# Fitting a minibinder to a peptidyl-prolyl isomerase

This site mixes aromatic and aliphatic side chains with acidic residues and exposed backbone, so a binder must cover nonpolar surface while accommodating the polar groups beside it. The target is a peptidyl-prolyl cis-trans isomerase from Pseudomonadota, and the binder has 63 residues and three helices.

Target sequence: MKELPVDQGTRVTLHFALKFSDGEVIDSTFEKEPATLEIGDDNLPENFEAYLMGMKAGDRNSYEVPPEKAFGQHNPNNVQTFKRSEFSADMVLEKGVMISFADARQSELPGVVSRVEGDQVEVDFNHPLAGRTLTFEVEIIDVEPVGQSH

Starting binder: LKPKKDFLELYFKAKKMLENGEITEEEFIEIMGEKMKKIYKKSGRKYFPLFMAMLVSYFFLRR

The predicted pose of the binder on its target:
């Protein structure tokens, strides 16, 4: 029986985990049901999907993903300080809380409170994983061809 | 930039429902994930379903 490699036009069933470089687990499928995806379906970022290419059922790998392949470098210019008075009085503001901000064009920008000191609230608009090197653990369970174009 | 209350209000409401047993952790992740999806679309950020579910679980359930 011939095992298919992960490639364009395949549906992949896999276990994976995402961890910080110190080993702290962000999340993992290994303790629960594996995930199923089709290559190119945007379930994973392209750089993470690329690590799967060529793997076969039964393969296990662990990848160190630097920020430039993951969610980018942390840019300190994306950290902005607000006065507490700019927020509604009933908002509970503490480190780690996420708040969406509207700009003048009605776009939205998510930010995470990184520091609260007196009447100053520091908000980080970087991706929550920006600047982090990640470990991407993968075990391929099954690889199937996706349907057929006529 | 002008802070909006809607995300934080939804977060605390969903968290209270979770604590009261009115929803499961899976339902909490789904509720917050849908809100994040809307925010990402309005911000122009790319949305990756499998990673968003993991981020919601980590940052909003586990801290």
């Amino acid at each position: 029986m011939k095992e298919l490699p992960v490639d364009q036009g395949t549906r992949v069933t896999l276990h994976f985990a995402l961890k910080f470089s110190d080993g702290e687990v962000i999340d993992s499928t290994f303790e629960k049901e594996p995930a199923t995806l089709e290559i190119g379906d945007d379930n994973l970022p392209e750089n993470f999907e690329a690590y799967l290419m060529g793997m076969k059922a039964g393969d296990r790998n662990s990848y160190e993903v630097p920020p430039e392949k993951a969610f980018g470098q942390h840019n300190p210019n994306n950290v902005q300080t607000f006065k507490r008075s700019e927020f509604s009085a009933d908002m509970v503001l503490e480190k780690g809380v996420m708040i969406s901000f509207a700009d003048a064009r009605q776009s939205e920008l998510p930010g995470v409170v990184s520091r609260v000191e007196g009447d100053q609230v520091e908000v980080d608009f970087n991706h929550p994983l920006a600047g982090r090197t990640l470990t991407f653990e993968v075990e391929i369970i099954d690889v199937e061809p996706v349907g057929q174009s006529h | 930039l002008k802070p909006k209350k809607d995300f934080l209000e939804l977060y605390f409401k969903a968290k209270k429902m979770l604590e009261n047993g009115e929803i499961t952790e899976e339902e909490f992740i789904e509720i917050m994930g849908e809100k994040m999806k809307k925010i990402y679309k309005k911000s122009g950020r790319k949305y990756f379903p499998l990673f968003m579910a993991m981020l919601v679980s980590y940052f909003f359930l586990r801290r």

All structures and changes in binding described here are computed, not measured. Each round applies one or more swaps to the template, meaning the best design so far.

## The C-terminus and the edges of the site

Round 1 swaps R to Q at position 63, and predicted binding improves over the starting template. Neither residue makes a lasting contact with the target, so the contacts do not explain the gain. Q63 is carried forward.

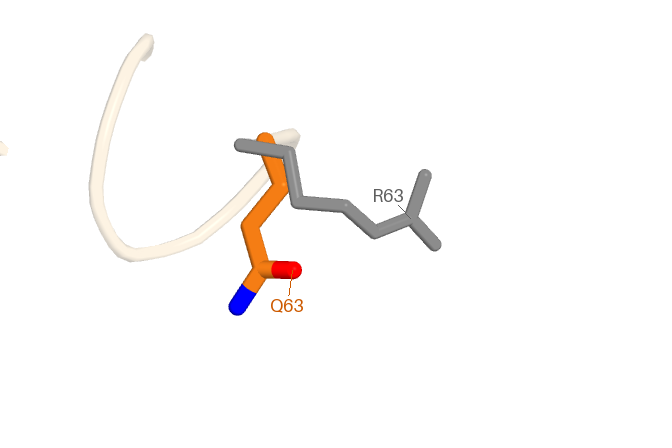
R to Q at position 63, with the old side chain gray and the new one orange; target residues, otherwise blue, are too distant to appear. In every panel, a dashed line is a polar contact in that particular model; the description keeps to bonds found in a majority of the models.

Round 2 swaps L to Q at position 8 and F to Y at position 48. Carrying both, the binder is predicted to bind better than the template. In helix 1, position 8 trades contact with target V97 for packing and a backbone hydrogen bond at target V92. The loop tyrosine still rests on target L44 and P45 and adds a hydrogen bond to E46. Either polar contact could contribute, and both swaps join the template.

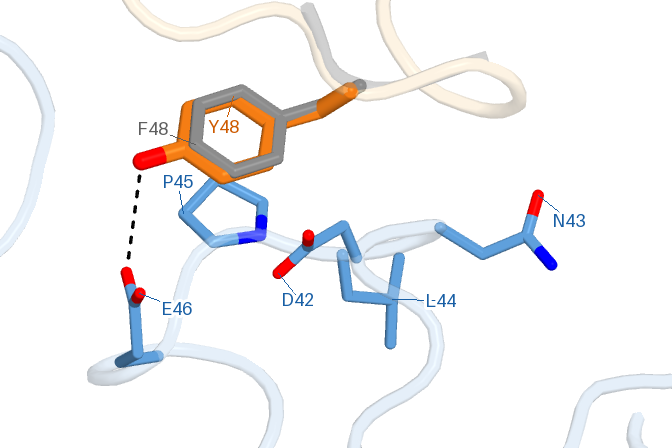
F to Y at position 48, beside target L44, P45 and E46.

Round 3 swaps I to Q at position 39, in helix 2. Should it be adopted, the target is expected to be held more weakly, so the template stands. Isoleucine lies against target S100 and P110, while glutamine keeps the proline contact and hydrogen-bonds to the serine. That bond apparently fails to repay the lost nonpolar packing.

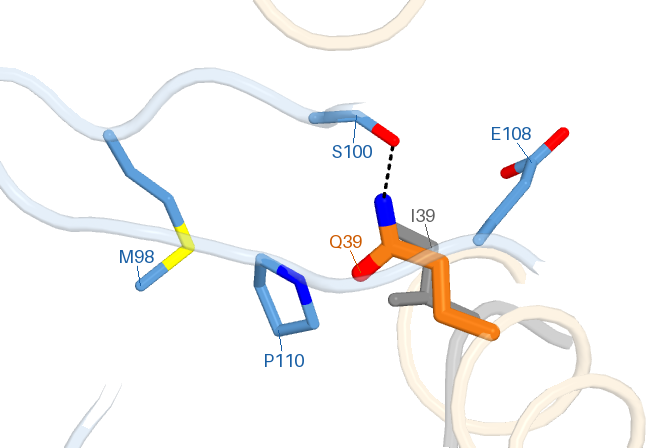
I to Q at position 39, near target S100 and P110.

## The N-terminal segment and the start of helix 3

Round 4 swaps P to H at position 3, Y to T at position 48 and M to W at position 54. In predicted binding, the template has a large advantage. Binder H3 adds hydrogen bonds to target E86 and S88, but binder T48 loses the bond to target E46, and the tryptophan leaves target L18 for I26 and L129. The backbone bond from binder L50 to target N43 also disappears. Helix 3 may be seated less well, though no swap can be blamed alone.

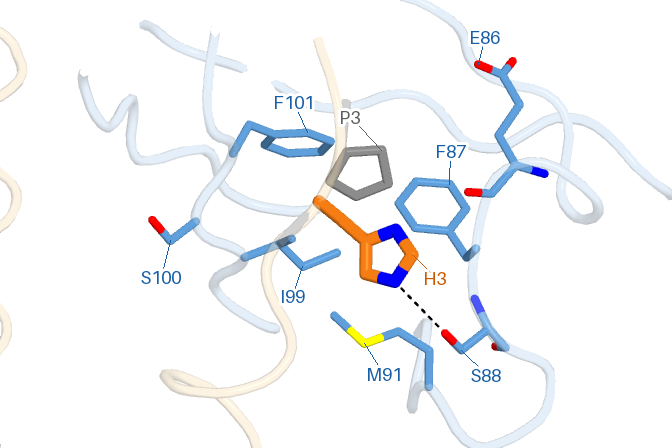
P to H at position 3, among target E86, F87, S88 and F101.

Round 5 swaps Y to F at position 48, A to S at position 53 and M to A at position 54. The set is predicted to be detrimental to binding and is dropped. Position 48 gives up its hydrogen bond to target E46, the serine only grazes target D27, and the alanine no longer reaches target L18. Their separate effects are unresolved.

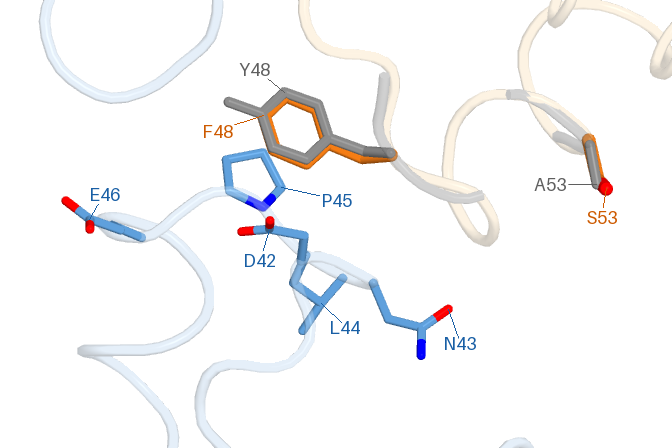
Y to F at position 48 and A to S at position 53, with target L44, P45 and E46.

Round 6 swaps L to I at position 1, K to A at position 4 and F to Y at position 7. The result is a much weaker predicted binder than the template. Binder L1 touches target F82, F101, D103 and F125, whereas isoleucine reaches only F101. Alanine keeps the backbone bond to target S100 but loses the lysine's packing and salt bridge with target E108. Position 7 stays on target M98, so the first two swaps look the likelier causes.

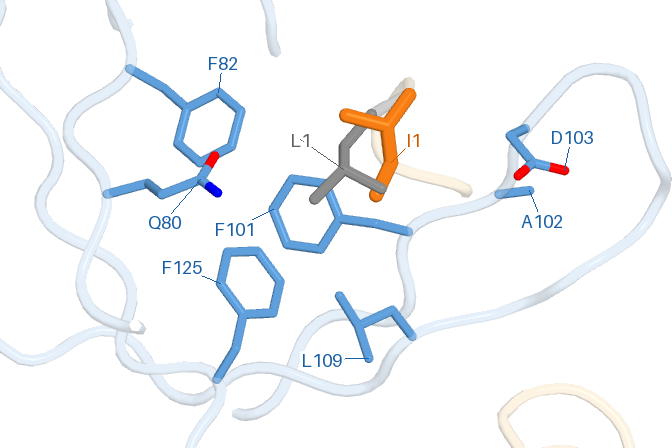
L to I at position 1, facing target F82, F101, D103 and F125.

Round 7 swaps K to R at position 2, which does essentially nothing to predicted binding. Both residues hydrogen-bond to target A102 backbone to backbone, which probably makes the choice between them unimportant. The template keeps K2.

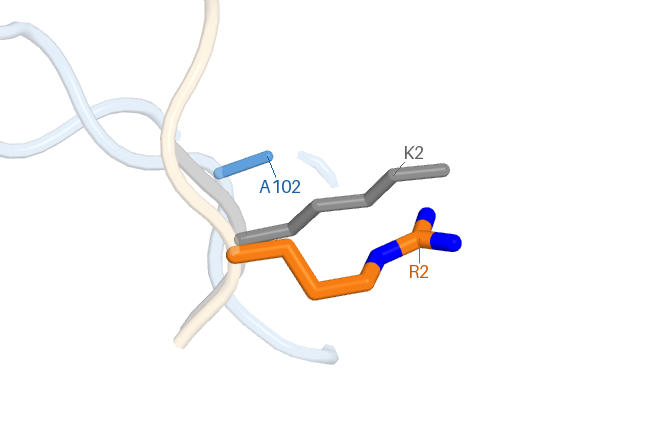
K to R at position 2, next to target A102.

## The contact faces of helices 2 and 3

Round 8 swaps Y to F at position 40, K to R at position 42 and Y to L at position 58. With these, modelled binding is greatly impaired relative to the template. Position 40 almost loses touch with target P110, and position 42 loses its salt bridge to target E108. Binder Y58 lies against target F20, E24 and I26 and hydrogen-bonds to E24; leucine keeps only I26 and adds target L129. Any of these losses could matter.

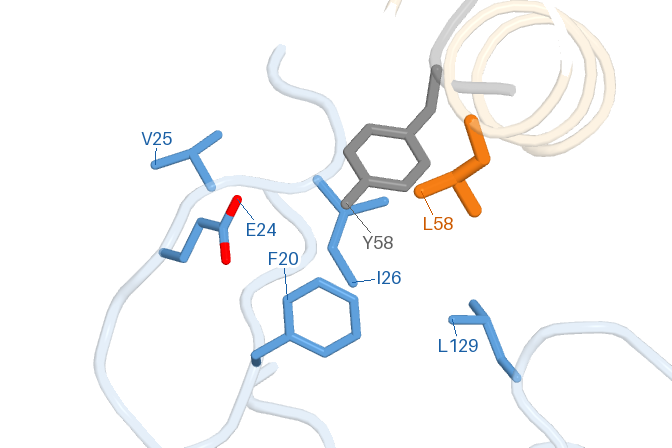
Y to L at position 58, with target F20, E24, I26 and L129.

Round 9 swaps M to W at position 36, Y to I at position 48 and F to D at position 51. Adopting them would, by prediction, greatly weaken the hold on the target. Tryptophan adds contact with target P128, while isoleucine merely brushes target N43 and P45. Binder F51 fills a pocket of target L18, L44, P45, F48 and F71, but aspartate abandons it and sits near the like charge of target D27. The vacated pocket is a plausible main cost, though it is not isolated.

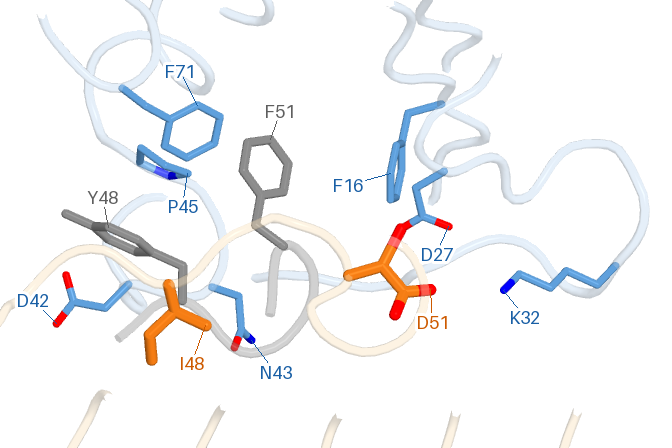
F to D at position 51 and Y to I at position 48, with target D27, N43, P45 and F71.

Round 10 swaps L to Y at position 1, I to K at position 39 and F to H at position 51. Predicted binding favors the template by a wide margin. Tyrosine loses target F82 and F125, and lysine gains a salt bridge to target E108. Histidine forms hydrogen bonds with target N43 and H127 but keeps only F71 of the pocket contacts. The new polar interactions seem a poor exchange for hydrophobic burial.

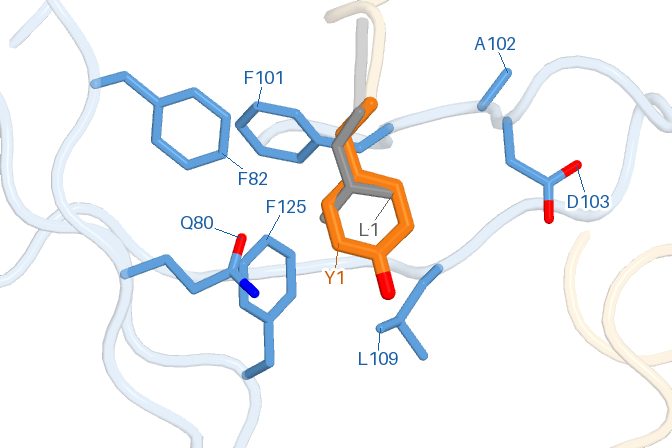
L to Y at position 1, near target F82, F101, D103 and F125.

Round 11 swaps I to H at position 39, which is predicted to be highly detrimental to binding. Like glutamine, histidine hydrogen-bonds to target S100 and stays on P110. Backbone bonds from binder K42 and L50 to target E108 and N43, respectively, are lost. The two single swaps suggest that this position prefers an aliphatic side chain, and the template retains I39.

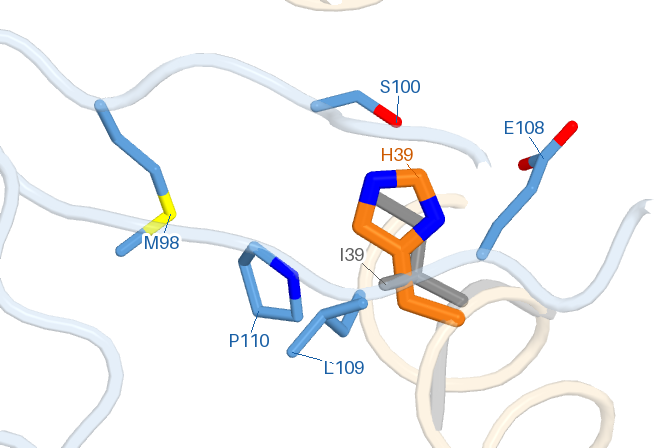
I to H at position 39, beside target S100, E108 and P110.

## Around target D27 and M98

Round 12 swaps S to R at position 57, giving a predicted binder comparable to the template, which stays as it is. Serine in helix 3 scarcely meets target D27. Arginine forms a salt bridge with it but also approaches target K32, so attraction and repulsion may cancel.

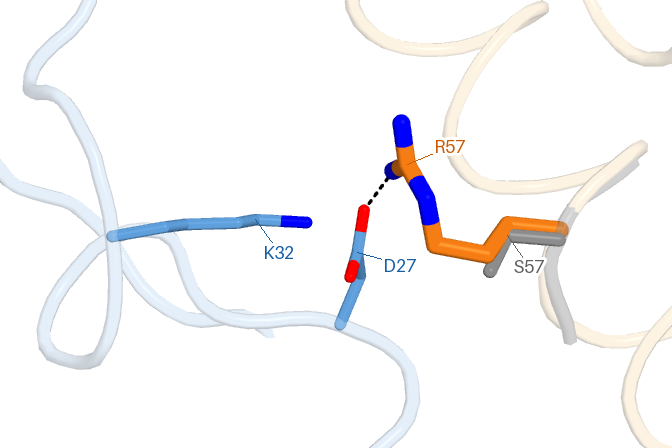
S to R at position 57, with target D27 and K32.

Round 13 swaps F to L at position 7, Y to R at position 11 and M to A at position 54. Together they improve predicted binding, and all enter the template. Leucine keeps target M98 and adds I99, position 11 has no stable contact either way, and alanine keeps target D27 while losing L18. Binder F59 also shifts from target L129 to M98 and V112. Better packing along that strand may explain the gain. The alanine also appears in the unfavorable round 5, so its own value is unclear.

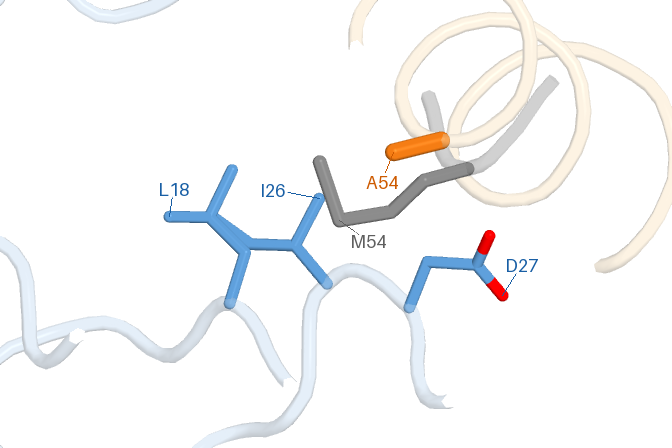
M to A at position 54, near target L18, I26 and D27.

Round 14 swaps S to N at position 43 and F to D at position 60. With this pair, the binder is predicted to bind less well than the template. Position 43 moves its packing from target L109 to E108. Aspartate loses the phenylalanine's contact with target M98, and binder F59 leaves that methionine too. Uncovering this nonpolar side chain may account for part of the decline.

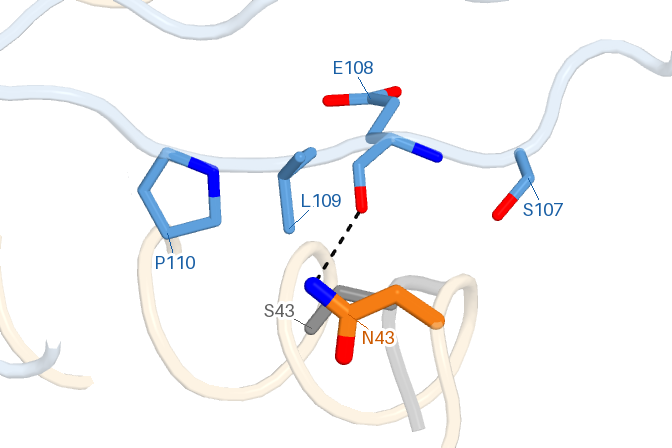
S to N at position 43, beside target E108 and L109.

Round 15 swaps K to H at position 42, A to H at position 54 and S to R at position 57. If these were adopted, the expected grip on the target would loosen. Binder H54 reaches target F16 and L18 and hydrogen-bonds to D27, while the arginine again meets both target D27 and K32. Binder H42 loses the salt bridge to target E108, which may outweigh those additions.

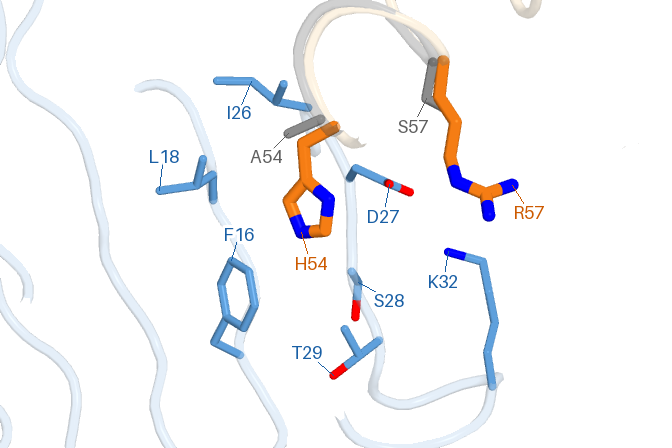
A to H at position 54 and S to R at position 57, with target F16, L18, D27 and K32.

## The first turn of helix 3

Round 16 swaps L to Y at position 50 and F to Y at position 59. Predicted binding is a tie, and neither is kept. Binder Y50 preserves the leucine's contacts, adds target T36 and L37, and hydrogen-bonds to the T36 backbone. Position 59 keeps the same partners. There seems to be room for both tyrosines, without a net benefit.

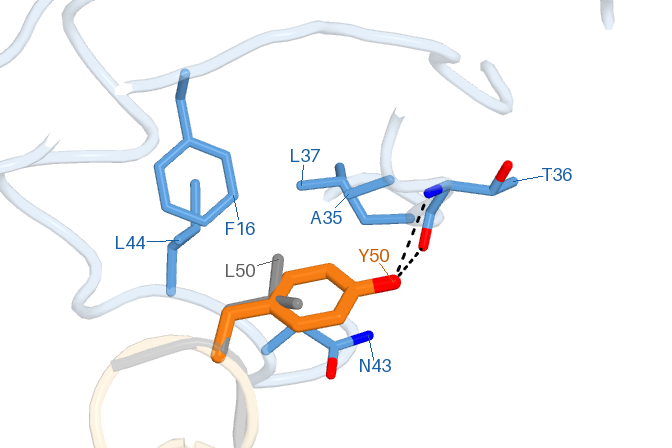
L to Y at position 50, among target F16, T36, L37 and N43.

Round 17 swaps P to A at position 49, which is predicted to be neutral for binding and is not retained. Both residues touch target N43. Alanine, which has the amide hydrogen that proline lacks, adds a backbone bond to target D42, perhaps offset by lost rigidity.

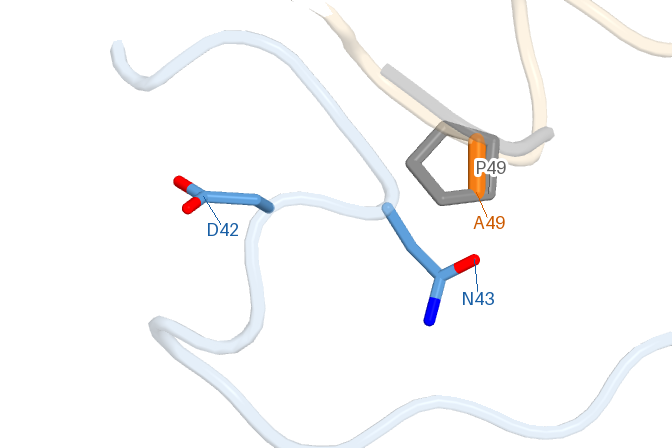
P to A at position 49, next to target D42 and N43.

## The whole interface

The best design is the template from round 13, predicted to bind far better than the start. It carries L7, Q8, R11, Y48, A54 and Q63, although its model no longer shows the hydrogen bond from Y48 to target E46.

Final binder: LKPKKDLQELRFKAKKMLENGEITEEEFIEIMGEKMKKIYKKSGRKYYPLFMAALVSYFFLRQ

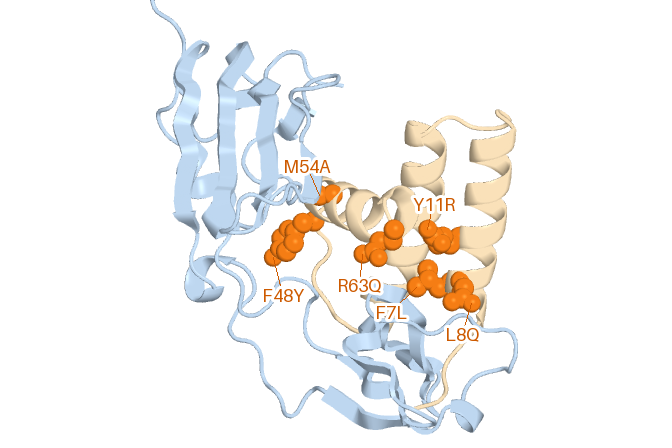
The final complex, with the target pale blue, the binder pale orange and side chains that differ from the start as orange spheres.

The predictions favor nonpolar anchors on the binder: L1 against target F82, F101 and F125, I39 on target S100 and P110, and F51 in the pocket around target F48 and F71. They also favor hydrophobic cover for target M98 from binder L7, F59 and F60, and a tyrosine at position 58 to meet target F20 and E24. Among these, only I39 is supported by single swaps.

Around the anchors, the favored designs keep binder K4 and K42 paired with target E108, along with backbone bonds to target N43, S100 and A102. Binder positions 2, 49 and 57 tolerate the swaps tried, as do 50 and 59 together. The predictions argue against polar replacements at 39 and, less directly, at 51 and 60, and against giving up nonpolar packing to gain a hydrogen bond or salt bridge.